Client: The target is ribosome-binding factor A from Wolinella succinogenes: MKEKSVKLQRTESLLKEVIPEALSTLSDTRLNSLGVVEVDCSKGKYHAEVYLDAPFATPEEKREILRQLRLAEGTIRDHCLSATGWFKCPRFHFNFDDSTDKANRLDAIFEQLKKERES

The starting antibody Fv is: VH: QVQLQQSGPRLVRPSQTLSLTCAISGDSVSSSEVGWSWIRQSPSRGLEWLGRTFYTSSWRNDYAVSVKSRITVNPDTSRNQFTLQLNSVTPEDTALYYCARSEEFTEDGIPGFEYWGQGTLVTVSS VL: QSALTQPASVSGSPGQSITISCTGTSSNMGDDSSVSWYQQHPDKAPKVLLYEVSKRPSGVSSRFSGSKSGNTASLTISGLQAEDQADYHCSSTDMSTPLVFGGGTKLTVL

This is the structural model for those sequences.
């Protein structure tokens, strides 16, 4: 099992800076002030799990935000390509940090630990 | 099934512009996150990726450094095709030119070029 | 001059295994590089054999396998057959760098 590469860690750090910039350019007020808590590329080099913060949003509002973010992914990725100069940009999967999201992240961490032991 | 059909002149004089067209069936040139590339092949250089166009929320281009100052790749959504323009050609641009399609990402990573045009041998000569 | 180095030719007998190498630098053949391999018969367009170093598209024989160590990717063809006689090309890309090809390898089946 390979450790997370330095290049992958650099990718996560850069996206943590660039994705909030991309979100701030959106006209949708539900999206343009979202915080990004963490970016995790552990599931694959071309996938980024993006953990969001909206502490005053209801569960229903969070579901709608996630739906709108999926519709805006192309615009968000377009900004990221322009800002980074990369040839390719990862696909984003947007999440919130709540009890369901914590359970999902815990499952992802467990799968990573399993892969590390299996190497 | 995706098919790519190339057209364009087979003889171009030095200093002129090489123009080729790739017509697409079974897919849309504006399909999100699909790369539409031109690749050429010569005995001296082998395969050489020249550039691409693709759509995210806008049209974007990437070009190989070796041709970046001379190349343009454009989509044509009304005719469902894309084109290559290579300016100021020399005999060193003589090659077999292919158009090719690849998805940017799948669940399993970046696929290779799954679909290729039939190829167009372009000779640059007086 | 090709960005990735392949041997100009390799040969093998039917039933043998052969390996074709593809060597780059840390900038174009690093840990996160996506490597593809293509088979090309005379007068035909290249056909993808492998992508992401070792993954086979549907319809590609399991006789074709791939690996990468350091800055070198390898294509191995086991149980060599006459129809494997062709040119073989590698390519490499990652998120930050555009796609580059190797110079190609002519495989002769004796």
């Amino acid at each position: 099992m390979k450790e997370k590469s330095v290049k992958l860690q650099r990718t996560e750090s850069l996206l943590k800076e660039v994705i909030p910039e991309a979100l701030s350019t959106l006209s949708d007020t539900r999206l343009n002030s979202l915080g990004v808590v963490e970016v995790d590329c552990s599931k694959g080099k071309y996938h980024a799990e993006v953990y969001l913060d909206a502490p005053f949003a209801t569960p229903e509002e969070k579901r709608e935000i996630l739906r709108q973010l999926r519709l805006a992914e192309g615009t968000i990725r377009d900004h990221c390509l322009s800002a980074t100069g990369w040839f390719k940009c990862p696909r984003f999967h947007f999440n919130f940090d709540d009890s369901t999201d914590k359970a999902n992240r815990l499952d992802a961490i467990f799968e990573q630990l399993k892969k590390e032991r299996e190497s | 099934q995706v098919q790519l059909q190339q057209s364009g002149p087979r003889l171009v004089r030095p200093s002129q512009t090489l123009s080729l067209t790739c017509a697409i069936s079974g897919d849309s040139v504006s399909s999100s996150e699909v790369g539409w590339s031109w690749i050429r092949q010569s005995p001296s250089r082998g395969l050489e990726w020249l550039g691409r166009t693709f759509y995210t929320s806008s049209w974007r281009n990437d070009y190989a450094v070796s041709v970046k100052s001379r190349i343009t790749v454009n989509p044509d959504t009304s005719r469902n095709q894309f084109t290559l323009q290579l300016n100021s050609v020399t005999p060193e641009d003589t090659a077999l030119y292919y158009c090719a399609r690849s998805e940017e990402f799948t669940e399993d990573g970046i696929p290779g070029f799954e679909y290729w045009g039939q190829g167009t041998l372009v000779t640059v000569s007086s | 001059q090709s960005a990735l180095t392949q041997p100009a030719s390799v040969s093998g007998s039917p039933g043998q295994s052969i390996t074709i190498s593809c060597t780059g630098t840390s900038s174009n053949m690093g840990d996160d590089s996506s490597v593809s391999w293509y088979q090309q018969h005379p007068d035909k367009a290249p056909k993808v054999l492998l992508y992401e170093v070792s993954k086979r598209p549907s319809g590609v024989s399991s006789r074709f396998s791939g690996s990468k160590s350091g800055n070198t990717a390898s294509l191995t063809i086991s149980g060599l057959q006459a129809e494997d006689q062709a040119d073989y090309h590698c390519s490499s890309t990652d998120m930050s760098t555009p796609l580059v090809f190797g110079g190609g390898t002519k495989l002769t089946v004796l």

Consultant: All structures and outcomes here are computed predictions, and none has been tested experimentally.

Client: The first step is H:R52F, numbering each chain sequentially, with H: for heavy, L: for light and no prefix for the target. What happens?

Consultant: H:R52, in CDR-H2, lies against F87 and hydrogen-bonds to its backbone, close to the like charge of K88. The substitution is disfavored by the calculation. Phenylalanine only grazes F87 and K88, so losing the hydrogen bond and packing probably costs more than relieving the repulsion gains.

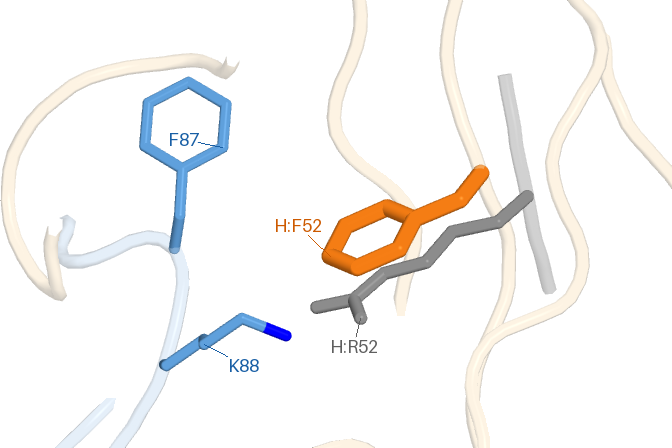
H:R52F beside F87 and K88, with the old side chain gray, the new one orange and target residues blue. In every panel, a dashed line is a polar contact in that particular model; the text follows the consensus of the predictions, so the two can differ.

Client: What about H:R60H?

Consultant: H:R60, also in CDR-H2, forms a salt bridge with D78, touches L81 and hydrogen-bonds to S82. The calculation has no real preference, so the starting sequence remains the working design. Histidine hydrogen-bonds to D78 and still meets L81, while H:S57 gains hydrogen bonds to G74, T75 and D78. These may offset the lost salt bridge and S82 bond.

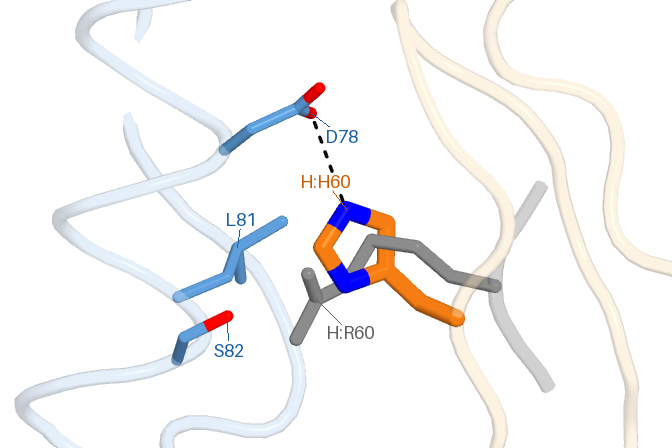
H:R60H with D78, L81 and S82.

Client: And H:R60I + L:S96G?

Consultant: H:R60 holds D78, L81 and S82, while L:S96 in CDR-L3 only brushes K7, W86 and F87. This pair is disfavored. Isoleucine scarcely reaches D78 and L81, H:F54 loses L81, and glycine makes little contact. Unlike histidine, isoleucine cannot offer D78 a polar partner, which is a plausible cause, though the two substitutions cannot be separated.

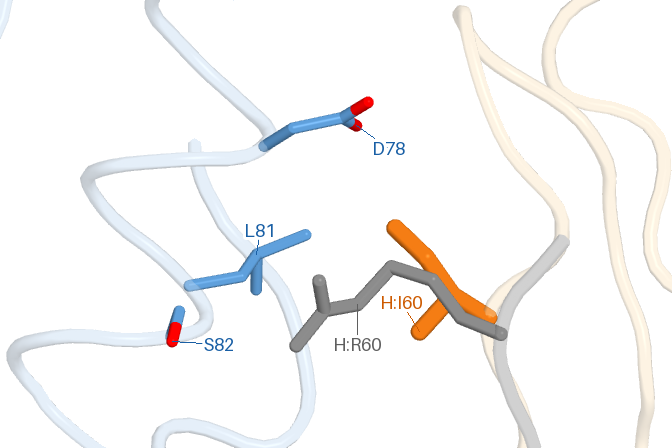
H:R60I with D78, L81 and S82.

Client: How does H:E104W fare?

Consultant: H:E104, in CDR-H3, rests against K88. The calculation disfavors tryptophan here. It keeps K88 and adds L81, so the contacts do not explain the result. Perhaps a bulky ring suits these charged surroundings poorly.

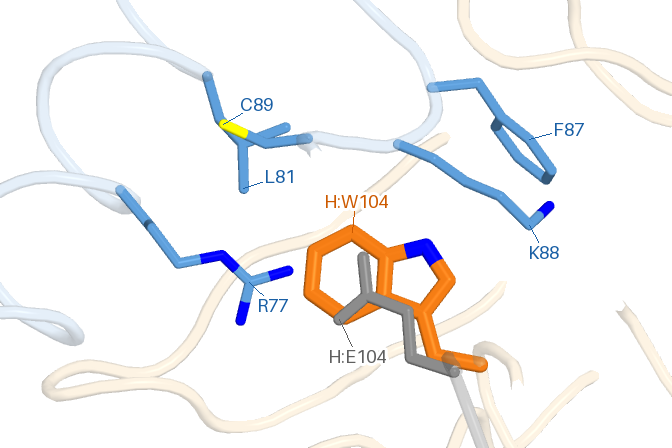
H:E104W among R77, L81, F87, K88 and C89.

Client: What does L:M95K do?

Consultant: L:M95, in CDR-L3, nestles among T11, Y46, W86, K88 and P90, and its backbone hydrogen-bonds to those of F87 and K88. The result is essentially unchanged, and methionine stays. Lysine loses Y46 but keeps the rest, probably because its long carbon chain can stand in for methionine.

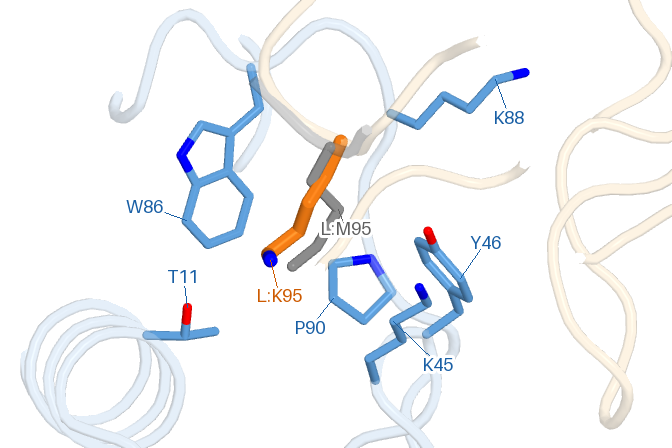
L:M95K with T11, Y46, W86, K88 and P90.

Client: And H:E104Q?

Consultant: This removes the charge from the glutamate lying against K88. It is neither favored nor disfavored. Glutamine hydrogen-bonds to K88, suggesting that a neutral polar group serves about as well in this design.

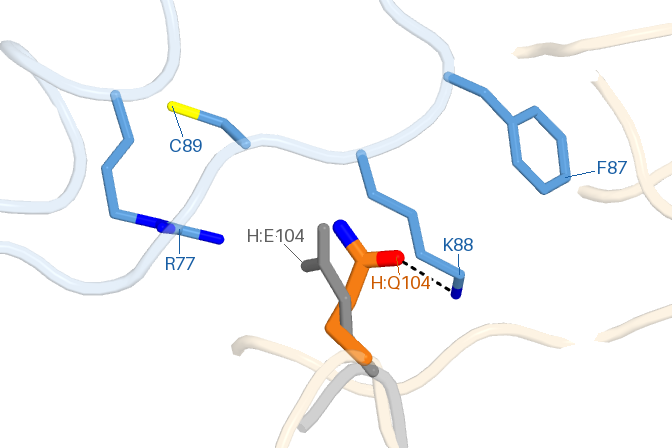
H:E104Q near R77, F87, K88 and C89.

Client: What about H:E104S?

Consultant: The same glutamate beside K88 becomes much shorter. The calculation is again indifferent, so glutamate stays. Serine hydrogen-bonds to K88 through its backbone, and neighboring H:F105 picks up R77, P90 and R91, which may compensate for the smaller side chain.

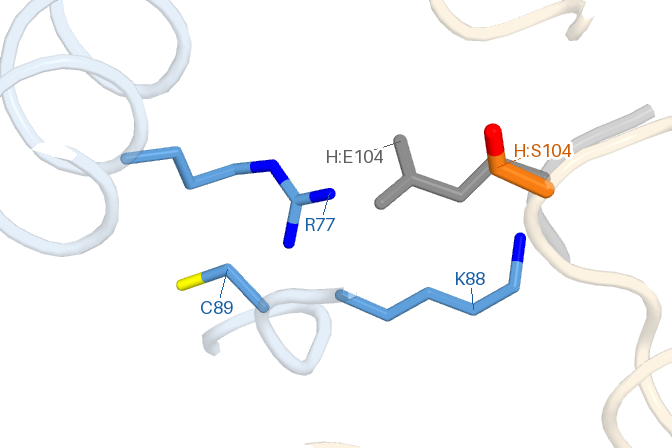
H:E104S near R77, K88 and C89.

Client: How does L:P98Y come out?

Consultant: L:P98, in CDR-L3, sits against F87. Tyrosine is probably disfavored. It still touches F87, but L:D32 loses its backbone hydrogen bond to K45, and contact with W86 shifts from L:M95 to L:S96. Proline's rigidity may help position the loop.

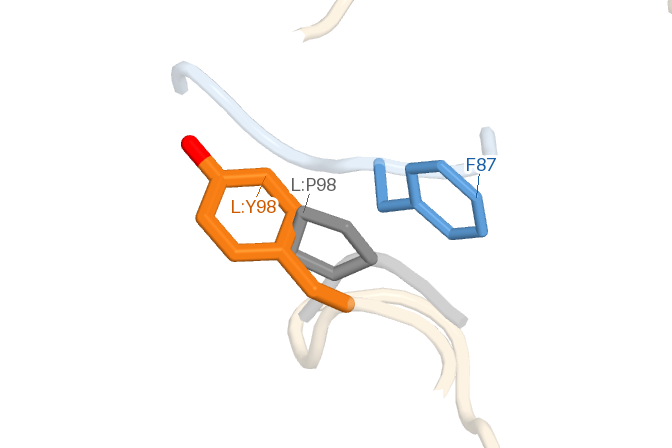
L:P98Y beside F87.

Client: What happens with H:F105N?

Consultant: H:F105, in CDR-H3, leans on K88. This step comes out about level and is not kept. Asparagine hydrogen-bonds to the backbone of C89, its own backbone bonds to R91, and the following loop residues reach target histidine H47. Polar contacts seem to replace aromatic packing without net gain.

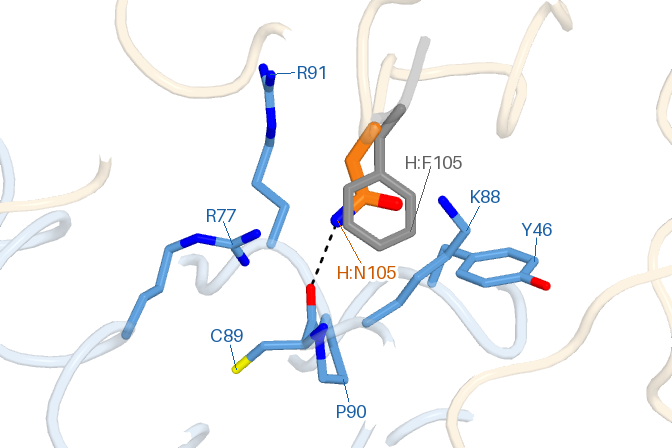
H:F105N with Y46, K88, C89, P90 and R91.

Client: And L:D32Q?

Consultant: L:D32, in CDR-L1, hydrogen-bonds to S5 and, through its backbone, to K45. The calculation rates the two about equally, so aspartate stays. Glutamine preserves both bonds and adds packing against K7, L8 and K45. Extra contact here apparently matters little.

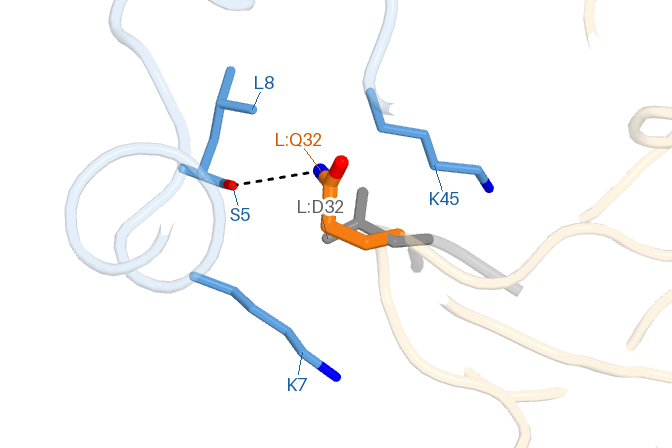
L:D32Q with S5, K7, L8 and K45.

Client: What about L:S96K?

Consultant: L:S96 has only glancing contact with K7, W86 and F87. Lysine is favored by the calculation and enters the working design. It hydrogen-bonds to T11, lies along W86 and makes a backbone-to-backbone hydrogen bond with F87. L:M95 gives up W86 and gains C89, while L:E52 engages Y46. Lysine's length likely lets it cover an aromatic surface and still reach a polar partner.

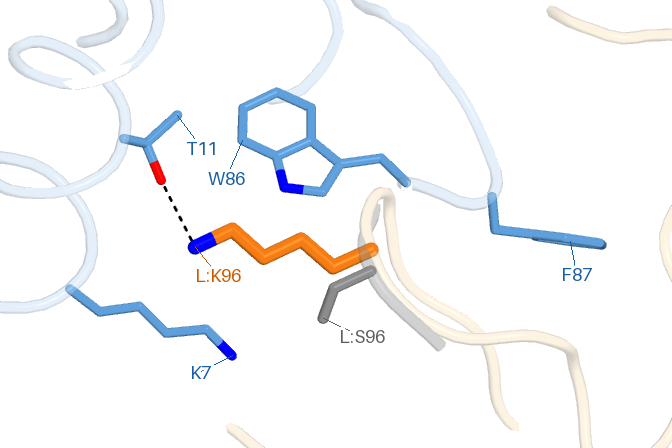
L:S96K with K7, T11, W86 and F87.

Client: How does L:M95L + L:L99P fare?

Consultant: L:M95 now touches Y46, K88, C89 and P90, while L:L99, in the same loop, hardly reaches F87. The calculation favors the pair, and both are carried forward. L:L95 keeps Y46, K88, P90 and the backbone bonds, and L:P99 settles against F87, although L:K96 loses its bond to T11. Closer packing on F87 or a stiffer loop could be responsible, but neither substitution can be credited alone.

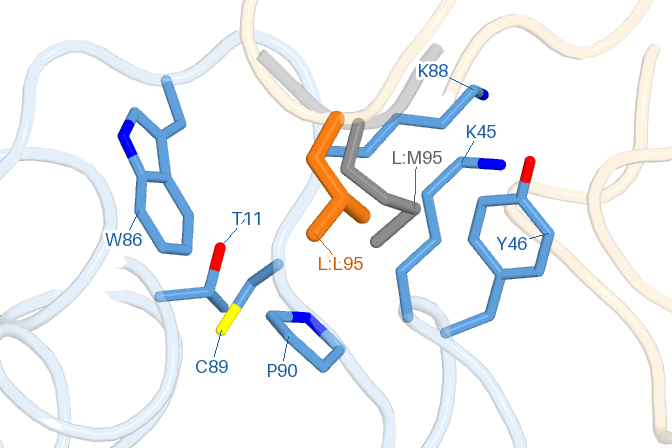
L:M95L with Y46, K88, C89 and P90.

Client: And H:G35H?

Consultant: H:G35, in CDR-H1, has no consistent contact with the target. Histidine is favored and joins the working design. It only skims K88, so the contacts do not explain the gain. It might fill space and support the neighboring loops.

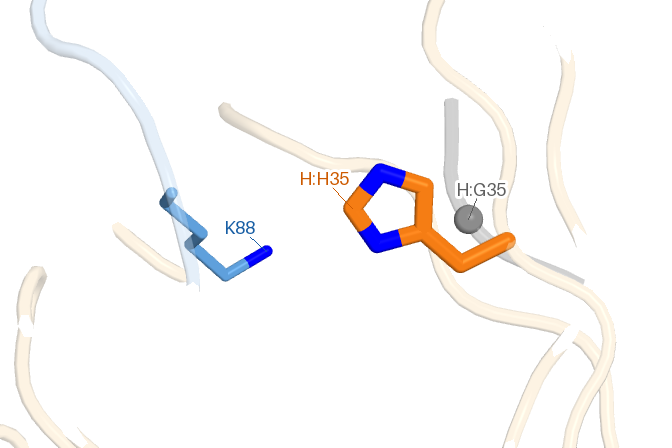
H:G35H near K88.

Client: What does H:E104V do?

Consultant: In the current working design, H:E104 forms a salt bridge with R77, rests on K88 and hydrogen-bonds to it through the backbone. Valine is disfavored by the calculation. Only the backbone bond survives. R91 also loses its salt bridge with H:E33 and its packing with H:F105, and L:L95 loses Y46. Since glutamine and serine are tolerated and tryptophan is not, this position seems to prefer polar residues, though those comparisons start from a design without the R77 bridge.

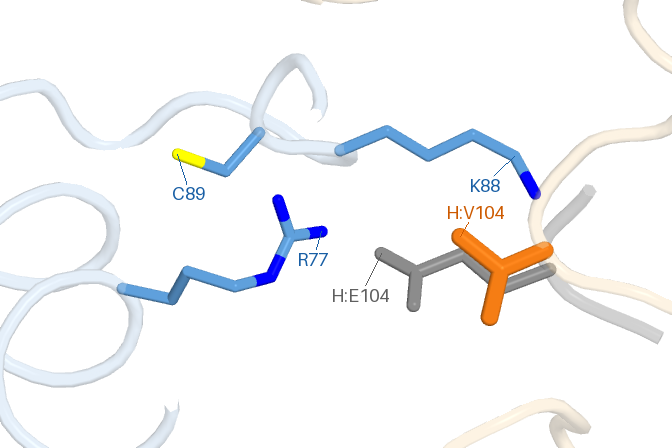
H:E104V near R77, K88 and C89.

Client: Which design is best overall?

Consultant: The one carrying H:G35H + L:M95L + L:S96K + L:L99P: VH: QVQLQQSGPRLVRPSQTLSLTCAISGDSVSSSEVHWSWIRQSPSRGLEWLGRTFYTSSWRNDYAVSVKSRITVNPDTSRNQFTLQLNSVTPEDTALYYCARSEEFTEDGIPGFEYWGQGTLVTVSS VL: QSALTQPASVSGSPGQSITISCTGTSSNMGDDSSVSWYQQHPDKAPKVLLYEVSKRPSGVSSRFSGSKSGNTASLTISGLQAEDQADYHCSSTDLKTPPVFGGGTKLTVL

The calculation favors it over the start by a large margin, with moderate confidence in the predicted interface. In its model, the hydrogen bond from L:K96 to T11 is present again.

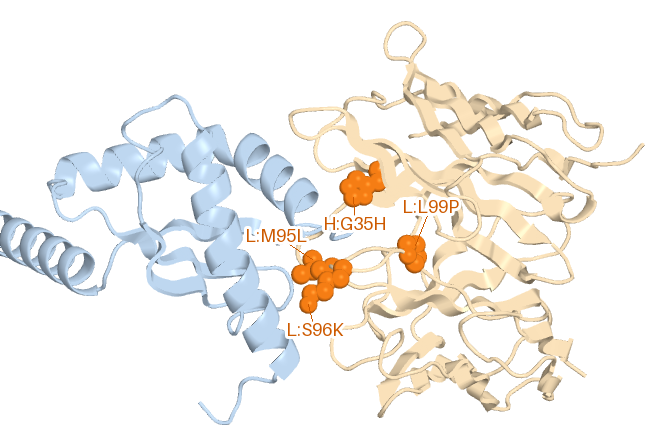
The final complex, with the target pale blue, the binder pale orange and side chains that differ from the start as orange spheres.

Client: So what does this target want from a binder?

Consultant: The predictions favor a close fit around the target loop from W86 to P90. CDR-L3 pairs its backbone with F87 and K88, while H:W49, H:R52, H:D62, L:P98 and L:P99 surround F87. The preferred design has an aliphatic side chain at L:95, a long one with a polar tip at L:96, prolines at L:98 and L:99, and histidine rather than glycine at H:35.

Around that core, they favor polar partners: arginine or histidine at H:60 for D78, and a polar residue at H:104, where glutamate can pair with R77. H:E33 and L:E52 meet the positive charges of R91 and K45, although no step tests them.

They disfavor phenylalanine in place of H:R52, hydrophobic residues at H:104, probably tyrosine at L:98, and isoleucine at H:60, at least alongside glycine at L:96. Added contacts alone, as at L:32, do not ensure a better prediction.